# Redesigning a minibinder for a bacterial CinA domain

The target, a bacterial CinA C-terminal domain-containing protein: MNIEMEIGRLLTIKGLTLSIAESCTGGMVCSRITDVSGSSIYFTGGVIAYSNKIKIQMLGVKQEALDTHGAVSAQVAIEMAKGVRERYETNIGLAITGIAGPDGGSLQKPVGLVYLSLKPNTGETICKKCKFIGERKDIRIQSTQMMLEMLLEYLINGS

The starting minibinder, 89 residues long: MRDQFAFLQVDDESDYDRVLESLLRALATVPALRPDDDNVSTRRRDGFLYVRFRLPESATEEDFEAVVRRFAEDNPDVIVNFVEQLRAR

Folding the sequences together gives this model.
């Protein structure tokens, strides 16, 4: 059973719903989730928040967080997850913001830097900082898979 | 102590055990990365190996880069990524 099917099984059994905010992954997480037939039972929807304007307008990310920490940061990832959960009125909100490259990196924020966040129905928001290696496609694939692993870990151990 | 995660892309699923053992050996060669009393837990799926372990909070990014170098000497075709779980408020 692949990870998407196991996630779907657990969400269904637990009666939990899910929404997703993506940036650098461009909809790949949503695509993986919806590969499961019947995923509409637990998956409400998502947004590709590719610009700061959309992060603010659609997800309620604060201008101060963007100014202070930048779009690729723990604070913005946390706010994106909280925002998507609130906007889509789901139990769980997921967020990804990062630098898939080949451009856009710096010494402080290199290509491959990705923050992943999960706002659960109860408890603290979980955030992971990743530094993925590879080409743009590899970074997006690894980010997608890590987000799914993070969700699965939460469903097994945290919910 | 904090939770630390390693995330590895493994091309051949028959290699999961060998790759995991090699990672643990590489971690053991860097003093700051020796796990303290923790059980190492693993999940393997879809050509990925996900490893959760606990480390001293003193571990630095340079320490992890040293592990990547040592691991790569034995496993040049395996991508290893260390993932940091951050505290939210």
């Amino acid at each position: 059973m692949n990870i998407e099917m196991e996630i779907g099984r657990l969400l269904t059994i637990k009666g939990l719903t899910l929404s997703i905010a993506e940036s650098c992954t461009g909809g790949m997480v949503c695509s993986r989730i919806t590969d499961v037939s019947g995923s509409s039972i637990y998956f409400t929807g998502g947004v590709i928040a590719y610009s700061n304007k959309i992060k603010i307008q659609m997800l309620g990310v604060k201008q101060e967080a963007l100014d202070t920490h930048g779009a690729v940061s723990a604070q913005v990832a946390i706010e994106m997850a909280k925002g998507v959960r609130e906007r889509y009125e789901t139990n769980i909100g997921l967020a990804i913001t990062g630098i898939a490259g080949p451009d856009g990196g710096s010494l402080q924020k290199p290509v491959g830097l990705v923050y992943l966040s999960l706002k659960p129905n109860t408890g603290e928001t979980i955030c992971k900082k990743c530094k993925f290696i590879g080409e743009r496609k590899d970074i997006r694939i690894q980010s997608t898979q890590m987000m799914l692993e993070m969700l699965l870990e939460y469903l097994i151990n945290g919910s | 102590m904090r939770d630390q995660f390693a995330f590895l892309q493994v091309d051949d699923e028959s290699d999961y055990d060998r790759v995991l053992e090699s990672l643990l050996r590489a971690l053991a060669t860097v003093p700051a990365l020796r796990p303290d009393d923790d059980n190492v837990s693993t999940r393997r799926r879809d050509g990925f190996l996900y490893v959760r372990f606990r480390l001293p909070e003193s571990a630095t990014e340079e320490d992890f880069e040293a592990v990547v170098r040592r691991f790569a000497e034995d496993n040049p075709d395996v991508i290893v990524n260390f993932v940091e779980q951050l505290r939210a408020r």

The site combines a target strand, around Cys127 to Phe132, with a helix carrying Gln142, Met146, Glu149 and Glu153. The binder's fourth strand pairs with the target strand, while side chains from its other strands reach the helix. All structures and binding effects here are computed, not measured in a laboratory.

Each variant is compared with the current lead, initially the starting design. Substitutions are always in the binder.

## Arg89Tyr

Q: The binder's terminal Arg89 sits near another positive charge, target Lys82. What happens with tyrosine there?

A: The substitution is predicted to be neutral and is not kept. Tyr89 only grazes target Glu124. The repulsion probably costs little at an exposed chain end.

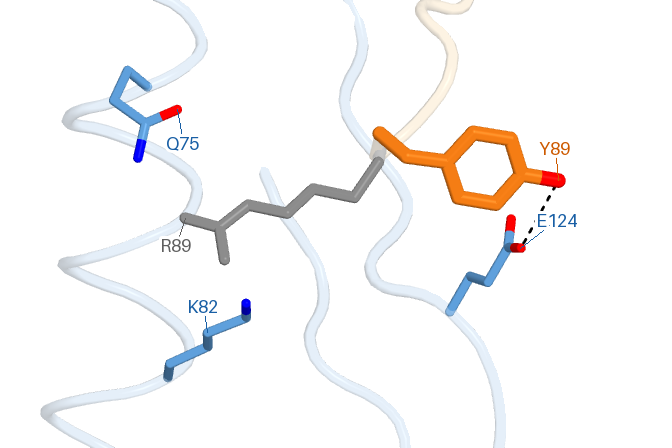
Arg89Tyr near target Gln75, Lys82 and Glu124, with the old side chain gray, the new one orange and target residues blue. Dashes in these pictures mark polar contacts in a single prediction; a bond that most other predictions lack is treated as absent in the text.

## Phe82Thr

Q: Binder Phe82, on the fourth strand, just brushes target Lys129. How does threonine compare?

A: Predicted affinity rises, making this the current lead. Thr82 lightly touches target Lys131, and the binder repositions: its Asp3 meets target Glu153, while its Arg45 and Phe48 leave target Ile3 and Gln145. Threonine favors strands, which may help, though the contacts offer no clear explanation.

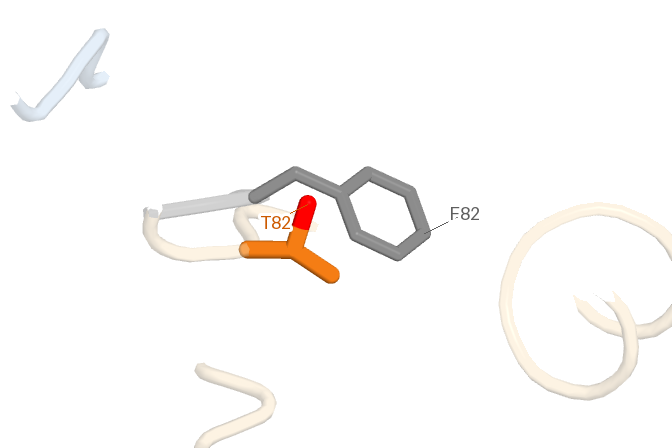
Phe82Thr, with no target residue close enough to draw.

## Arg54Thr

Q: On the binder's third strand, Arg54 hydrogen-bonds to target Asn157. What does a threonine do here?

A: This variant is less likely to bind, by the model, and is dropped. Thr54 makes no lasting target contact, presumably being too short. The pose also moves, separating binder Asp3 from target Glu153.

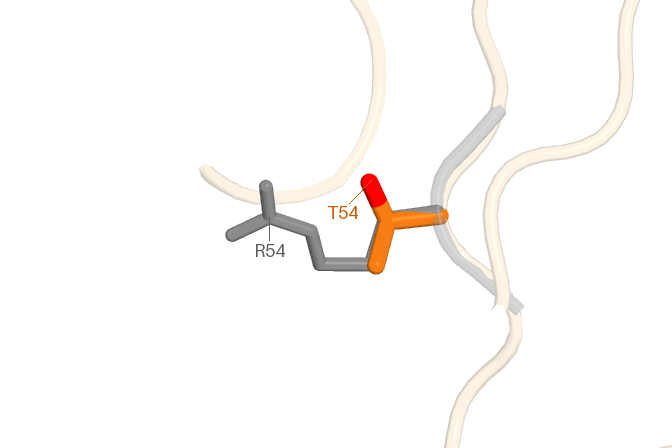
Arg54Thr, with the old binder laid onto the new pose and no target residue near enough to draw.

## Arg52Tyr

Q: Binder Arg52, also on the third strand, now forms a salt bridge with target Glu149. How does tyrosine fare?

A: It is predicted to be strongly deleterious, so arginine stays. The model cannot place the binder reliably. This acidic stretch of target helix likely needs a positive partner, which tyrosine cannot supply.

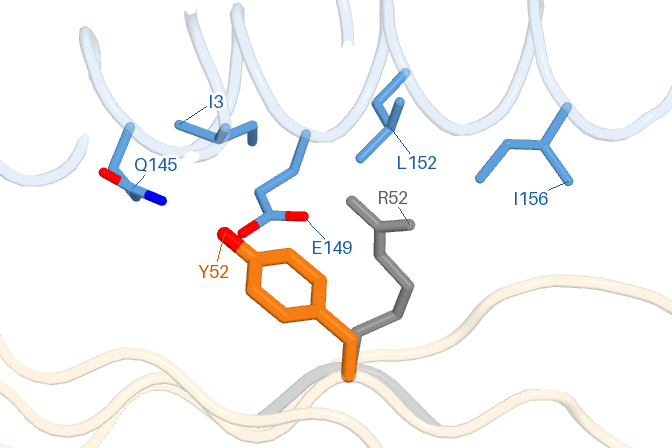
Arg52Tyr laid onto the earlier design's pose, near target Ile3, Gln145, Glu149, Leu152 and Ile156.

## Phe5Tyr

Q: Phe5, on the binder's first strand, rests against target Met146 and Glu149. What does adding a hydroxyl do?

A: Predicted affinity falls sharply, and the variant is discarded. No dependable binding arrangement emerges. Space against the helix may be too tight for a longer, more polar ring.

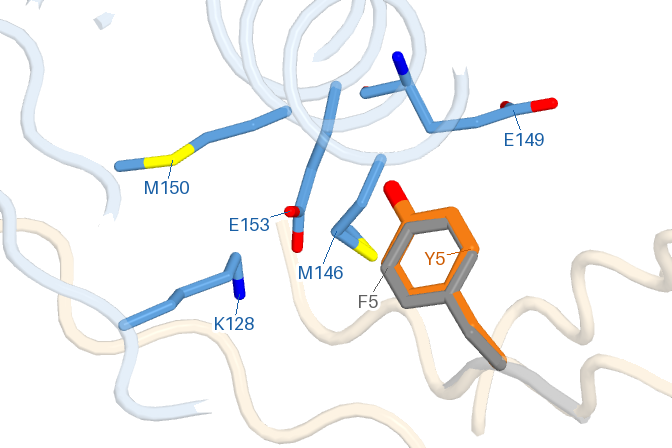
Phe5Tyr laid onto the earlier design's pose, near target Lys128, Met146, Glu149, Met150 and Glu153.

## Gln85His

Q: Binder Gln85, on the fourth strand, makes glancing contact with target Lys128. What about histidine?

A: By the model, the variant is far less likely to bind, and the current lead stands. Its position on the target becomes uncertain. A rigid ring may fit poorly beside the paired strands, although the light original contact gives little warning.

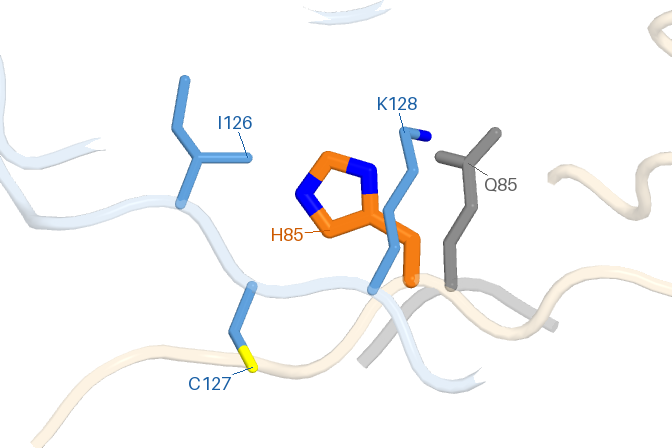
Gln85His beside target Ile126, Cys127 and Lys128.

## Phe5Gly

Q: Binder Phe5 still lies against target Met146 and Glu149. What if glycine removes the side chain?

A: The substitution is predicted to be beneficial and joins the current lead. Gly5 has no persistent target contact, but the binder resettles. Its Arg45 and Phe48 regain target Ile3 and Gln145, and its Tyr50 hydrogen-bonds to target Lys128, while its Asp3 loses its hold on target Glu153. Together with the tyrosine result, this suggests that bulk here hinders seating.

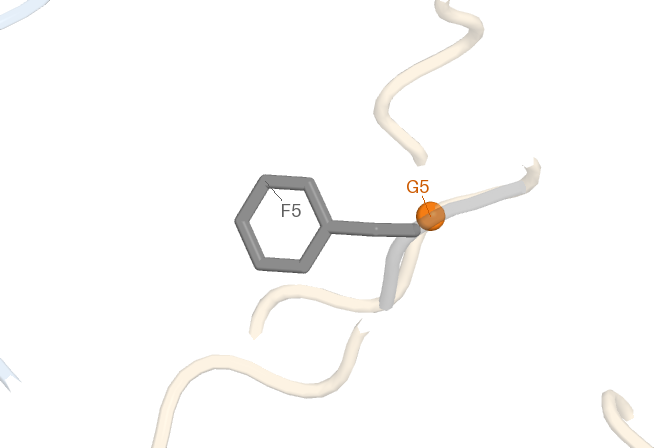
Phe5Gly, with the old binder laid onto the new pose and no target residue within drawing range.

## Gln85Asn

Q: In this pose, binder Gln85 leans on target Ile126 and hydrogen-bonds to target Lys128. How does the shorter asparagine behave?

A: Predicted affinity drops steeply, so glutamine remains. Asn85 keeps the hydrogen bond but loses the Ile126 packing. The amide alone seems insufficient without glutamine's reach.

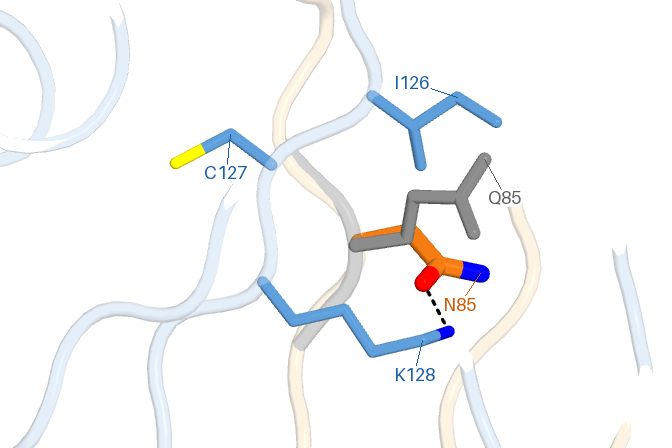
Gln85Asn next to target Ile126, Cys127 and Lys128.

## Gln85Tyr

Q: What if tyrosine replaces binder Gln85 at target Ile126 and Lys128?

A: This is predicted to be highly deleterious and is set aside. Tyr85 lies along target Lys128 and hydrogen-bonds to it and to target Glu153. However, it gives up target Ile126, and binder Val83 loses target Met146. All the replacements tried suggest that glutamine's length and flexibility matter more than extra hydrogen bonds.

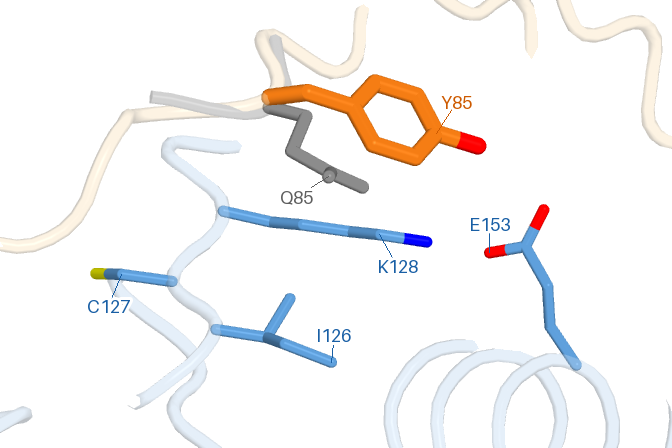
Gln85Tyr among target Ile126, Cys127, Lys128 and Glu153.

## Tyr50Asp

Q: From the third strand, binder Tyr50 covers target Met146 and hydrogen-bonds to target Lys128. What happens with aspartate?

A: The model makes this variant much less likely to bind, and it is not adopted. Asp50 holds no stable target contact. Binder Phe7, Arg52 and Gln85 also lose packing against target Phe132, Glu153 and Ile126, respectively. A short acid probably cannot cover the methionine and sits uneasily near the helix's glutamates.

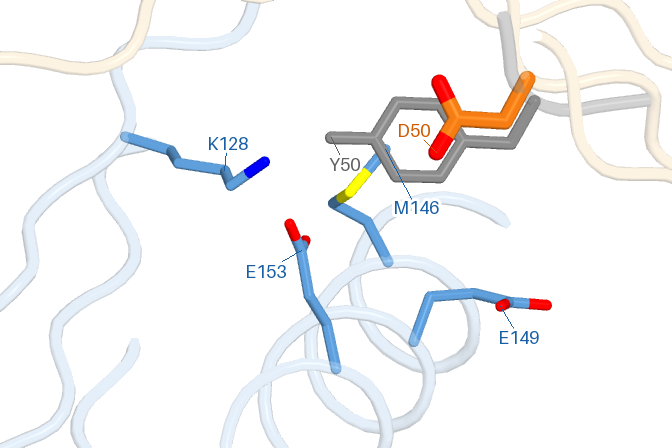
Tyr50Asp facing target Lys128, Met146, Glu149 and Glu153.

## Ile79Leu

Q: Binder Ile79, on the fourth strand, skims target Ile133 and Gln142. Does its isomer leucine behave differently?

A: Predicted affinity rises, and Leu79 is carried forward. It settles against target Asp138, while target Gln142 switches its hydrogen bond from binder Asn81 to binder Gln9. Branching farther from the backbone may let leucine reach the helix more comfortably.

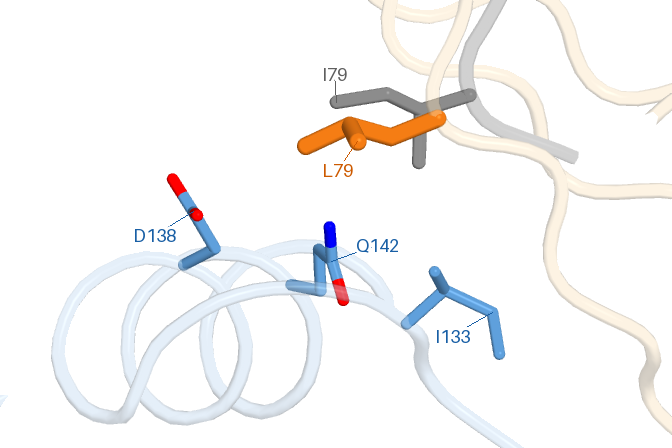
Ile79Leu near target Ile133, Asp138 and Gln142.

## Gln4Phe

Q: Gln4, on the binder's first strand, has no regular contact with the target. What does phenylalanine change?

A: The variant is more likely to bind, by the model, and becomes the current lead. Phe4 stays off the target too, so the effect is probably indirect. Binder Phe7 gains target Gln142, and binder Glu61 forms salt bridges with target Lys129 and Lys131. Meanwhile, binder Gln9 and Asp46 lose hydrogen bonds, and binder Val83 leaves target Met146.

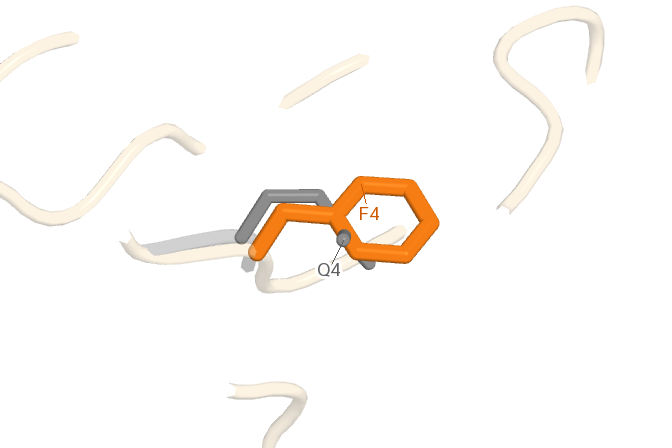
Gln4Phe, with no target residue near enough to show.

## Asn81Gly

Q: On the fourth strand, binder Asn81 contacts target Phe132 and hydrogen-bonds to target Gln142 and the backbone of target Ile133. What follows from a switch to glycine?

A: The change is predicted to be beneficial and enters the current lead. Gly81 only brushes target Lys131, Phe132, Ile133 and Gln142. The contacts do not explain the gain, though glycine might ease strain where the strands meet.

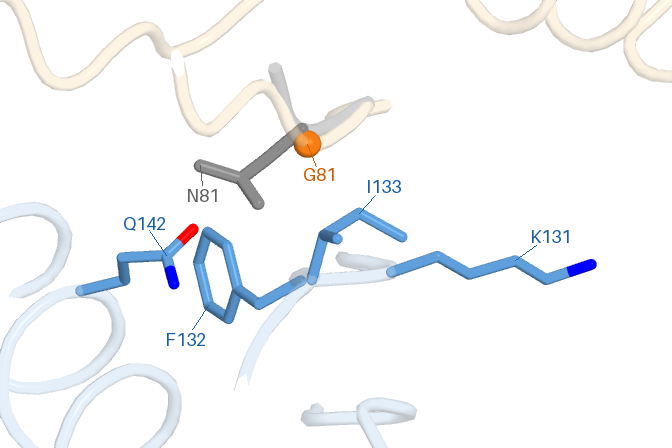
Asn81Gly beside target Lys131, Phe132, Ile133 and Gln142.

## Arg45Thr

Q: Binder Arg45, on the second strand, touches target Ile3 and forms a salt bridge with target Glu149. How does threonine do?

A: Predicted affinity is about unchanged, so arginine is retained. Thr45 keeps the Ile3 packing and hydrogen-bonds to Glu149. Charge seems dispensable here, perhaps because binder Arg43 also pairs with that glutamate.

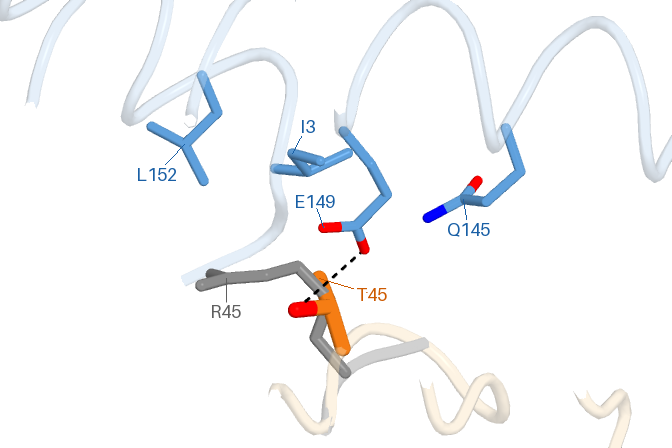
Arg45Thr near target Ile3, Gln145, Glu149 and Leu152.

## Phe7Leu

Q: From the first strand, binder Phe7 nestles among target Phe132, Gln142, Gln145, Met146 and Glu149. What does leucine do there?

A: It is predicted to be neutral, and the current lead keeps phenylalanine. Leu7 retains all those partners except Glu149. Binder Arg43, Asp46 and Tyr50 gain packing, offset by loss of the binder's Arg45 salt bridge and Tyr50 hydrogen bond. Hydrophobic filling seems to matter more than aromaticity.

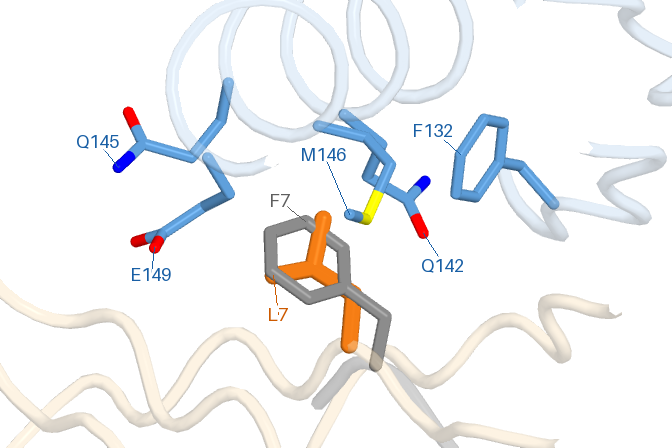
Phe7Leu among target Phe132, Gln142, Gln145, Met146 and Glu149.

## The resulting design

The best design combines Gln4Phe + Phe5Gly + Ile79Leu + Asn81Gly + Phe82Thr. Its predicted affinity is far above the starting design's, and its interface is modelled with confidence.

Its sequence: MRDFGAFLQVDDESDYDRVLESLLRALATVPALRPDDDNVSTRRRDGFLYVRFRLPESATEEDFEAVVRRFAEDNPDVLVGTVEQLRAR

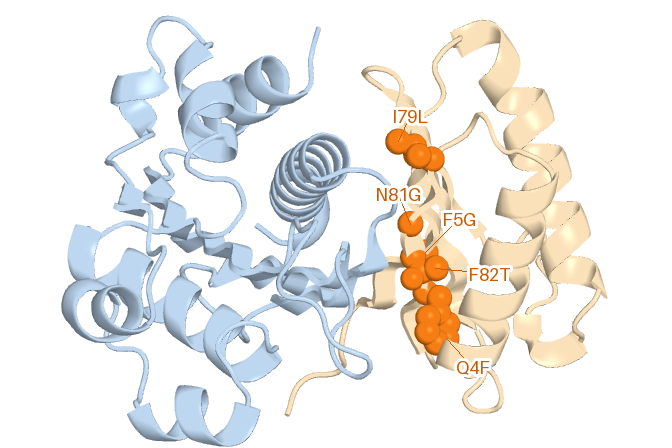
The final complex, target pale blue and binder pale orange, with side chains that differ from the start as orange spheres.

## What this target wants

The predictions favor a binder that pairs with the target strand, here through backbone hydrogen bonds from binder Thr82, Glu84 and Leu86 to target Lys131, Lys129 and Cys127. Alongside, they favor glutamine at binder position 85, glycine at 81 and leucine at 79.

Against the target helix, they favor a hydrophobic side chain at binder position 7, tyrosine at 50 over target Met146, and arginine at 52 near the glutamates. Position 45 accepts arginine or threonine, and phenylalanine at 4 appears to help indirectly. Binder Glu61 and Glu65 complement the target strand's lysines, though neither was varied.

The predictions argue against bulk at binder position 5, a short acid at 50, trading the arginines at 52 or 54 for the uncharged residues tried, and shortening Gln85 or replacing it with a ring.